# Designing a Minibinder for an Acyl-CoA Thioesterase

An aromatic phenylalanine marks one end of a strand in our target, an acyl-CoA thioesterase from Planctomycetota. That strand, with nearby helices and loops, forms the site for a 71-residue minibinder. All structures and outcomes here are computed predictions of the interface, and none is measured.

Target sequence: MAHTHSLEIRVRYHETDQMGRFYNARVLEWFEAGRTELLRDRGMSYAQIEQRGILLPMTESHVLFQNPARYDDALRLNTAVTFAGKARLRFDVTIEHLDAIPVARGHTIHAIVDPAGKPVRPPTWVRQLIEPAGDGN

Starting binder: MRREVTLEQDGVRVTATFTSDPGDSHHIVIDRDDDRPYPFRNSRFVLHNPPPSFRGTEEQLRAIAERVLAR

Folding the sequences together gives this model.
Amino acid sequence: MAHTHSLEIRVRYHETDQMGRFYNARVLEWFEAGRTELLRDRGMSYAQIEQRGILLPMTESHVLFQNPARYDDALRLNTAVTFAGKARLRFDVTIEHLDAIPVARGHTIHAIVDPAGKPVRPPTWVRQLIEPAGDGN
Amino acid sequence: MRREVTLEQDGVRVTATFTSDPGDSHHIVIDRDDDRPYPFRNSRFVLHNPPPSFRGTEEQLRAIAERVLAR
């Protein structure tokens, strides 16, 4: 089974103004928080990955909206990461209320590139970050 | 029904398209085109089944495009 990272968030006031009229942008911010914390939990922040010469620009995002979330709701974000071919990553995300009512789900696709933007095969330390030995799902 | 809004600023163009027809997918596609070198190249966002409060008005699409442009 793929390792799933869980993050609890609370819907903030600014998010409800835009959630009521403009739902998609806030979900993408939640997706970003989830993948950032997943990587940090595995031992590397985005900044540390970049310092080692790897960038992970997002090239695609797909979101399915399911049920609404409102100011002060507590939500659970579940994020998992896998390789998508030889030089891409896929993050799968579900967002739900704490009572498991689904809010949204989706995924993002990221290219694995060097600082010049050229796609590269992931080096061993990247592969270990994404698919750690002994803990791998 | 199909509605589209395009914003441009500083070499970045964002197009937000809403589609809602009987028998078609109810979705929003947002394309961000960035002429700067990688990694700032193009991206695509696809949003399926947006909440009922999102009616795909020009104002709503412009707000989405503005947020995506600012990223």

The binder's fourth strand pairs with the target's strand through backbone hydrogen bonds. Every mutation is in the binder, and each variant is built on and compared with the running best.

## Variant 1

Problem: Does binding get worse or better with Ser43 to Gly, in the pairing strand, plus Ser53 to Asp, in a loop?

Solution: Worse, by prediction. Ser43 rests against the target's Thr59, and Ser53 grazes its Met19 and Gly20, but the variant cannot be placed confidently. Glycine may loosen the strand, or the new charge may fit poorly; we cannot separate the two. The starting design stays.

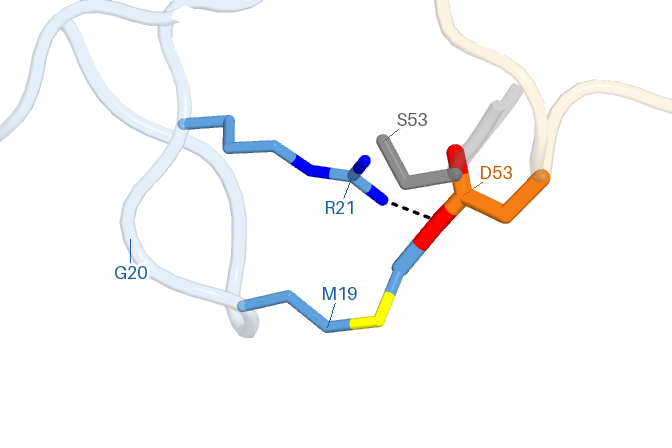
Ser53 to Asp near Met19, Gly20 and Arg21, with the old side chain gray, the new one orange and target residues blue. Throughout, dashed lines are the polar contacts of just the one model drawn; the text counts only contacts that most of the models share.

## Variant 2

Problem: Suppose the loop residue Pro50 becomes Ala. What happens to binding?

Solution: Little change is predicted. Either residue only brushes the target's Phe65, so there seems little to lose. The binder shifts, bringing its Ser53 against the target's Met19, without net benefit. Proline stays.

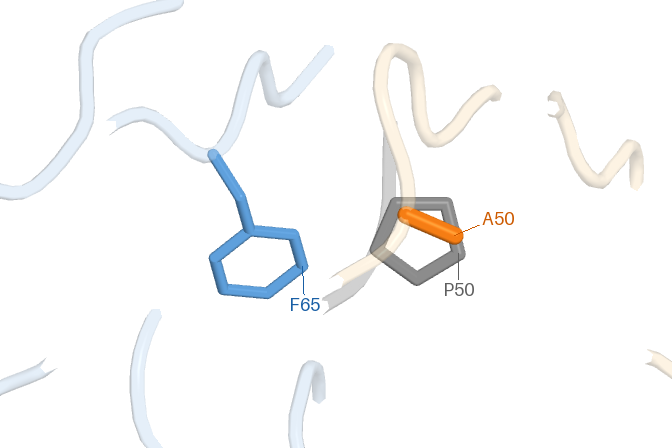
Pro50 to Ala beside the target's Phe65.

## Variant 3

Problem: Would you expect Val46 to Glu, in the pairing strand, to destabilise the complex?

Solution: No, predicted stability stays about level. Both residues pack against the target's His62 and form backbone hydrogen bonds with its Ser61 and Val63. Those bonds need no particular side chain, which may explain the tolerance. We keep valine.

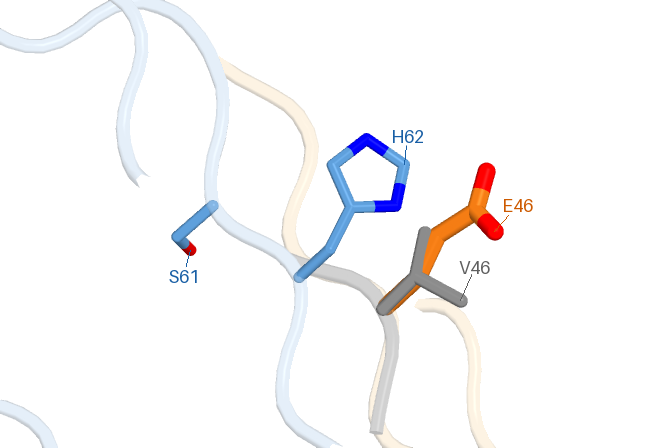
Val46 to Glu near the target's Ser61 and His62.

## Variant 4

Problem: Is binding worse or better with Asn49 to Met, just past the strand?

Solution: Neither, the prediction suggests. Asparagine hydrogen-bonds to the backbone of the target's Phe65, whereas methionine lies against its Leu64. A hydrophobic contact apparently offsets the lost polar one. Asparagine remains.

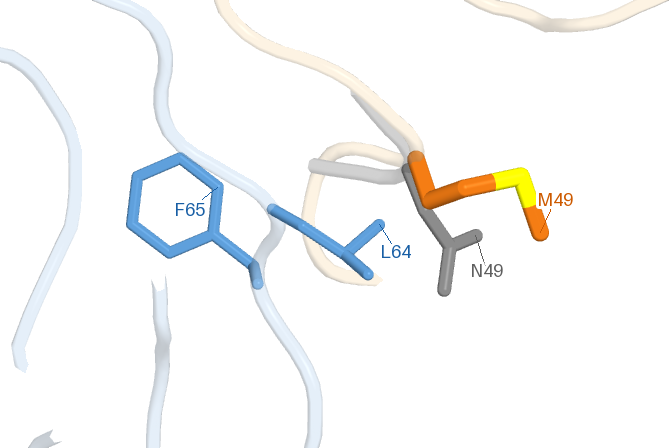
Asn49 to Met beside the target's Leu64 and Phe65.

## Variant 5

Problem: Suppose we introduce Phe45 to Tyr, within the pairing strand. How does binding respond?

Solution: It is predicted to improve greatly. Both rings nestle against the target's Leu28, Met58 and Ser61, so the contacts do not explain the gain. The added hydroxyl may suit this partly polar spot, but that is conjecture. This variant becomes the running best.

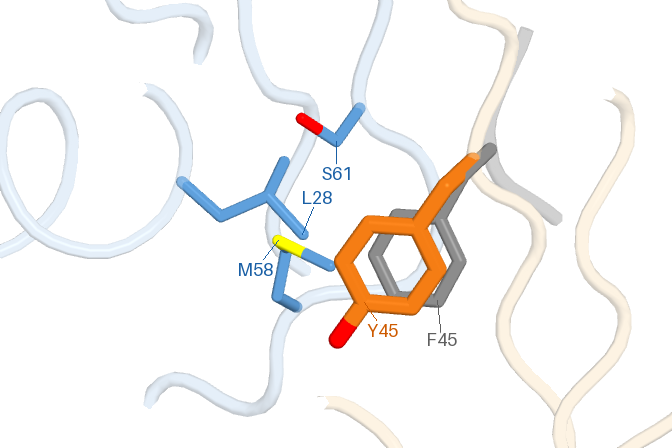
Phe45 to Tyr among the target's Leu28, Met58 and Ser61.

## Variant 6

Problem: Would Tyr45 to Gln destabilise the complex?

Solution: Yes, it is predicted to. Glutamine loses the target's Met58 and scarcely reaches its Leu28 and Ser61. Other contacts go too: binder Pro51 with target Phe65, binder Arg67 with target Ala25, and binder Arg71's salt bridge to target Glu32. Polarity evidently cannot replace the ring's broad surface. Tyrosine stays.

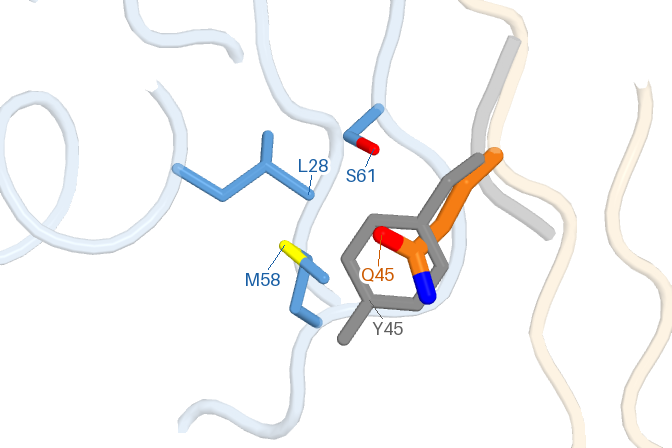
Tyr45 to Gln near the target's Leu28, Met58 and Ser61.

## Variant 7

Problem: Can you tell whether Ser43 to Thr makes binding worse or better?

Solution: Better, as modelled. Threonine keeps serine's packing against the target's Met58 and Thr59 and adds a hydrogen bond to the Met58 backbone. Its branched side chain favors strands and may hold the hydroxyl in position. The mutation joins the running best.

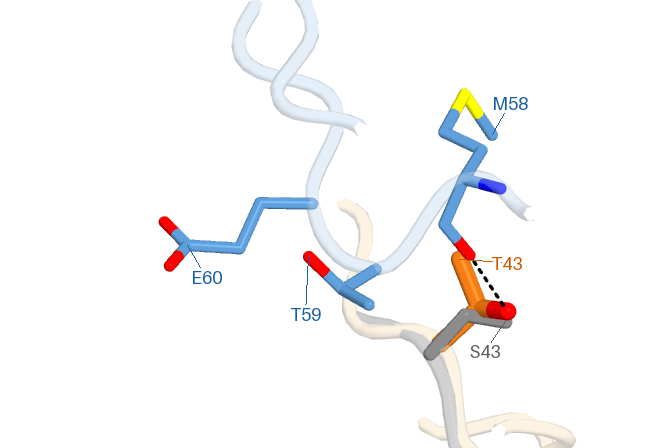
Ser43 to Thr beside the target's Met58, Thr59 and Glu60.

## Variant 8

Problem: Suppose Arg67, on the binder's helix, becomes Glu. What happens to binding?

Solution: Hardly anything, by prediction. Arginine forms a salt bridge with the target's Glu29 but lies against its like-charged Arg26. Glutamate bridges to Arg26 instead, and both touch target Ala25. With both charges nearby, reversal seems merely to swap partners. Arginine is retained.

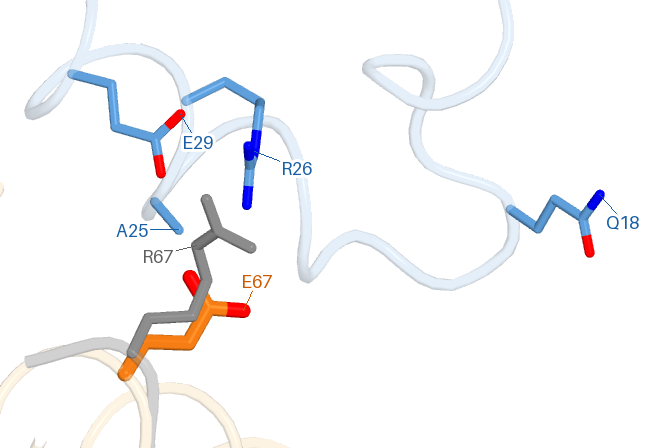
Arg67 to Glu near the target's Ala25, Arg26 and Glu29.

## Variant 9

Problem: Would you expect His48 to Arg, in the strand, together with Arg67 to Phe to destabilise the complex?

Solution: No, the complex is predicted to be stabilised. Arg48 keeps histidine's backbone bonds to the target's Val63 and Phe65 and its packing against Leu64. Phe67 gives up the salt bridge, escapes the repulsion from target Arg26, and lies across the target's Ala25, Leu28 and Glu29. A ring plausibly suits this partly hydrophobic helix face, but neither mutation can be credited alone. Both enter the running best.

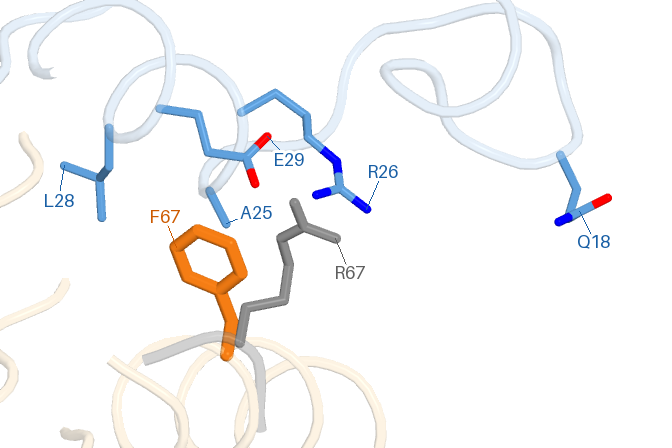
Arg67 to Phe near the target's Ala25, Arg26, Leu28 and Glu29.

## Variant 10

Problem: Does binding get worse or better with the loop mutations Pro37 to Arg and Arg41 to Ile?

Solution: Neither, in the model. Position 37 has no lasting target contact either way. Arg41's hydrogen bond to the backbone of target Gly117 gives way to a glancing touch on target Pro57, while binder Ala63 meets target Phe22. The bond seems dispensable or compensated. Neither mutation is kept.

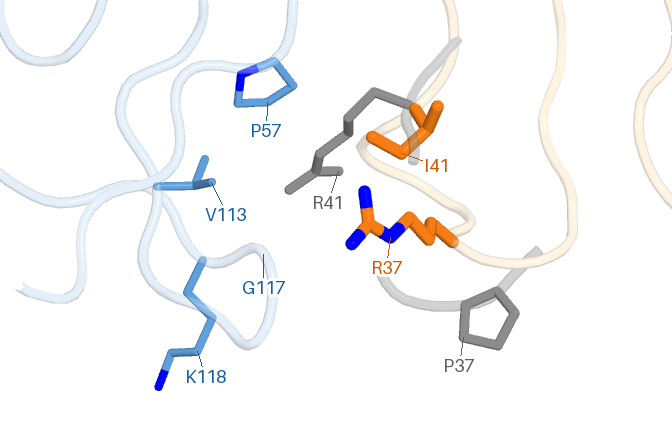
Arg41 to Ile and Pro37 to Arg, shown with the target's Pro57, Val113, Gly117 and Lys118.

## Variant 11

Problem: Suppose we combine Gln9 to Arg, in the first strand, with Asn49 to Gly. What becomes of binding?

Solution: It is predicted to weaken. Position 9 has no stable target contact before or after. Gly49 loses the hydrogen bond to target Phe65, the binder shifts, and its Arg48 and Pro51 leave the target's Leu64 and Phe65. That makes glycine the likelier cause, though the pair cannot establish it. Both are discarded.

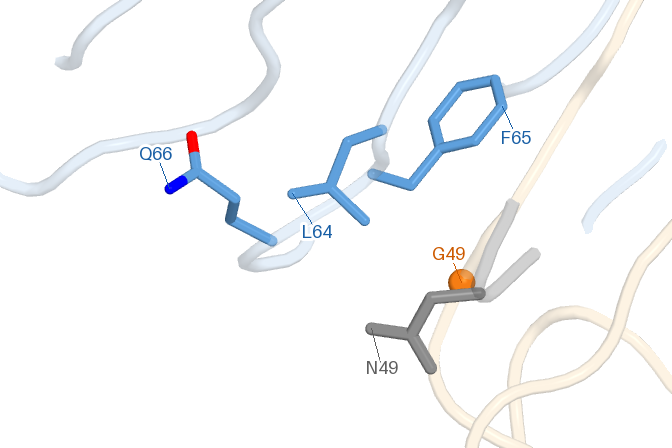
Asn49 to Gly near the target's Leu64, Phe65 and Gln66.

## Variant 12

Problem: Would Pro51 to Glu, in the loop after the strand, destabilise the complex?

Solution: Yes, according to the prediction. Proline rests against the target's Phe65, whereas glutamate loses that contact and approaches its Asp17. Trading hydrophobic packing for charge repulsion is the probable cost, which new contacts from binder Pro39 and Phe40 do not repay. Proline stays.

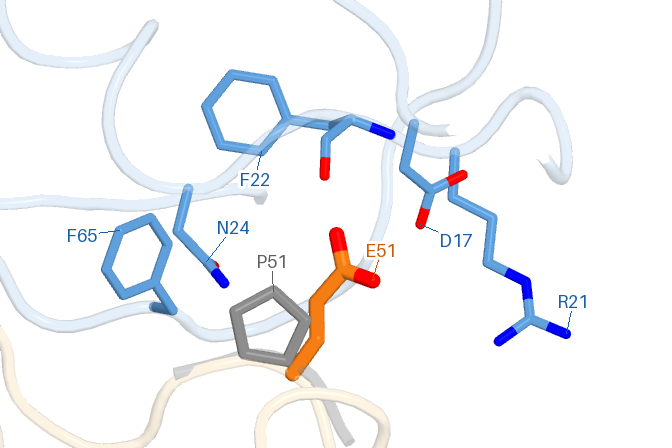
Pro51 to Glu near the target's Asp17 and Phe65.

## Variant 13

Problem: Is binding worse or better with Leu47 to Arg, in the pairing strand?

Solution: Worse, as computed. Arginine keeps leucine's contact with the target's Val63, adds its Phe65, and hydrogen-bonds to its Asn24 and Ser61. However, the binder's Phe67 and Arg71 lose the target's Glu29 and Glu32, respectively. Enclosing a long, charged side chain may cost more than its new bonds return. We keep leucine.

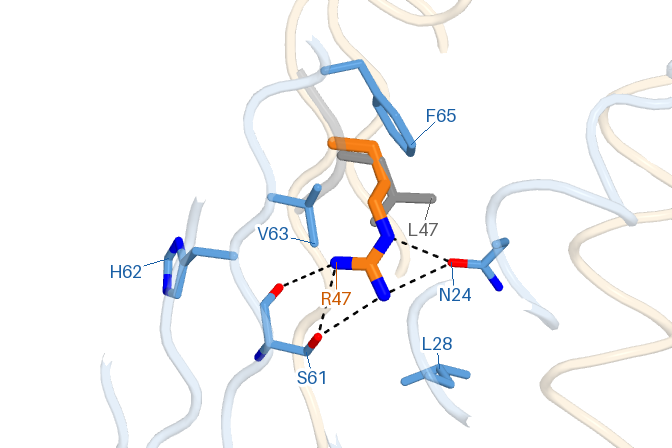
Leu47 to Arg among the target's Asn24, Ser61, Val63 and Phe65.

## Variant 14

Problem: Suppose Asn49 to Gly is introduced alone. What happens to binding?

Solution: The prediction is weaker binding. Again the hydrogen bond to target Phe65 disappears, the binder shifts, and its Arg48 and Pro51 lose their packing. Methionine also lacked that bond yet was tolerated in an earlier background, so the trouble is probably glycine's flexibility or its lack of any side chain. Asparagine stays.

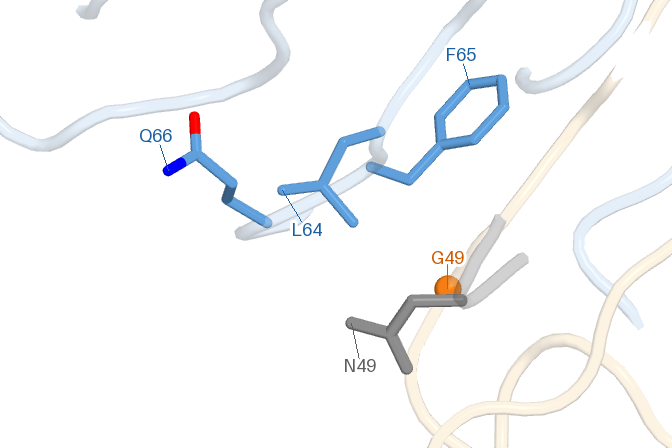
Asn49 to Gly beside the target's Leu64, Phe65 and Gln66.

## Variant 15

Problem: Would you expect Ile64 to Val, on the binder's helix, to destabilise the complex?

Solution: No, modelled stability hardly moves. Isoleucine skims the target's Asn24 and Ala25, while valine settles against its Phe22. Either hydrophobic side chain seems adequate. The running best is unchanged.

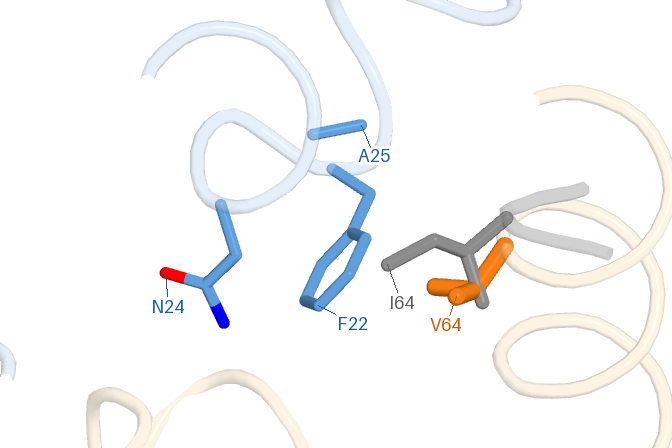
Ile64 to Val near the target's Phe22, Asn24 and Ala25.

## Variant 16

Problem: Does Arg48 to Glu make binding worse or better?

Solution: Neither, by prediction. The backbone bonds to the target's Val63 and Phe65 survive, as does packing against its Leu64. Charge apparently matters little at this strand position. Arginine stays.

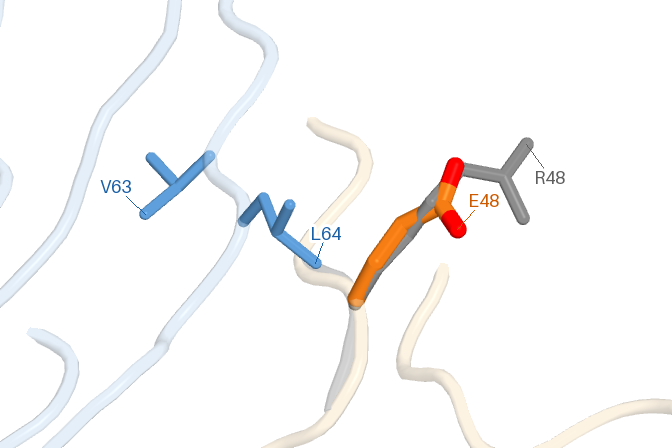
Arg48 to Glu beside the target's Val63 and Leu64.

## What the target wants

The best design overall carries Ser43 to Thr, Phe45 to Tyr, His48 to Arg and Arg67 to Phe. Its interface is modelled with confidence, and it is predicted to bind far better than the start.

Final binder: MRREVTLEQDGVRVTATFTSDPGDSHHIVIDRDDDRPYPFRNTRYVLRNPPPSFRGTEEQLRAIAEFVLAR

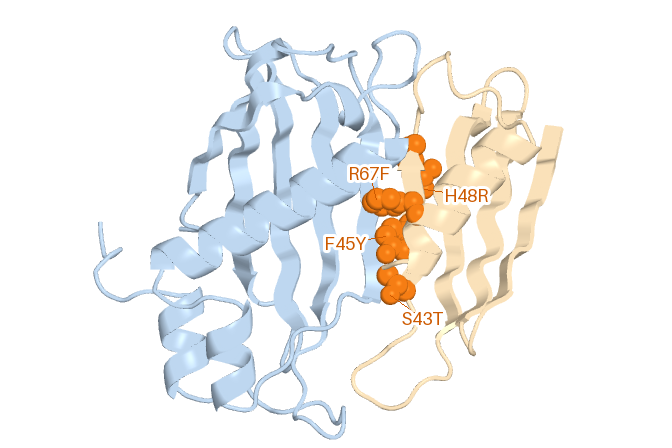
The final complex, with the target pale blue, the binder pale orange and side chains that differ from the start as orange spheres.

The predictions favor a binder strand whose residues 44, 46 and 48 pair through their backbones with the target's Thr59 to Phe65. Positions 46 and 48 tolerate charge. The more selective positions prefer threonine at 43, an aromatic ring at 45, with tyrosine well ahead, and leucine at 47.

Beyond the strand, they favor asparagine or methionine at binder position 49 and proline at 51, beside the target's Leu64 and Phe65. On the binder's helix, isoleucine or valine serves at 64, and Phe67, tested only alongside Arg48, appears to suit the target's Ala25 and Leu28.

The predictions argue against glutamine at binder position 45, arginine at 47, glycine at 49, glutamate at 51, and the combination of Gly43 with Asp53.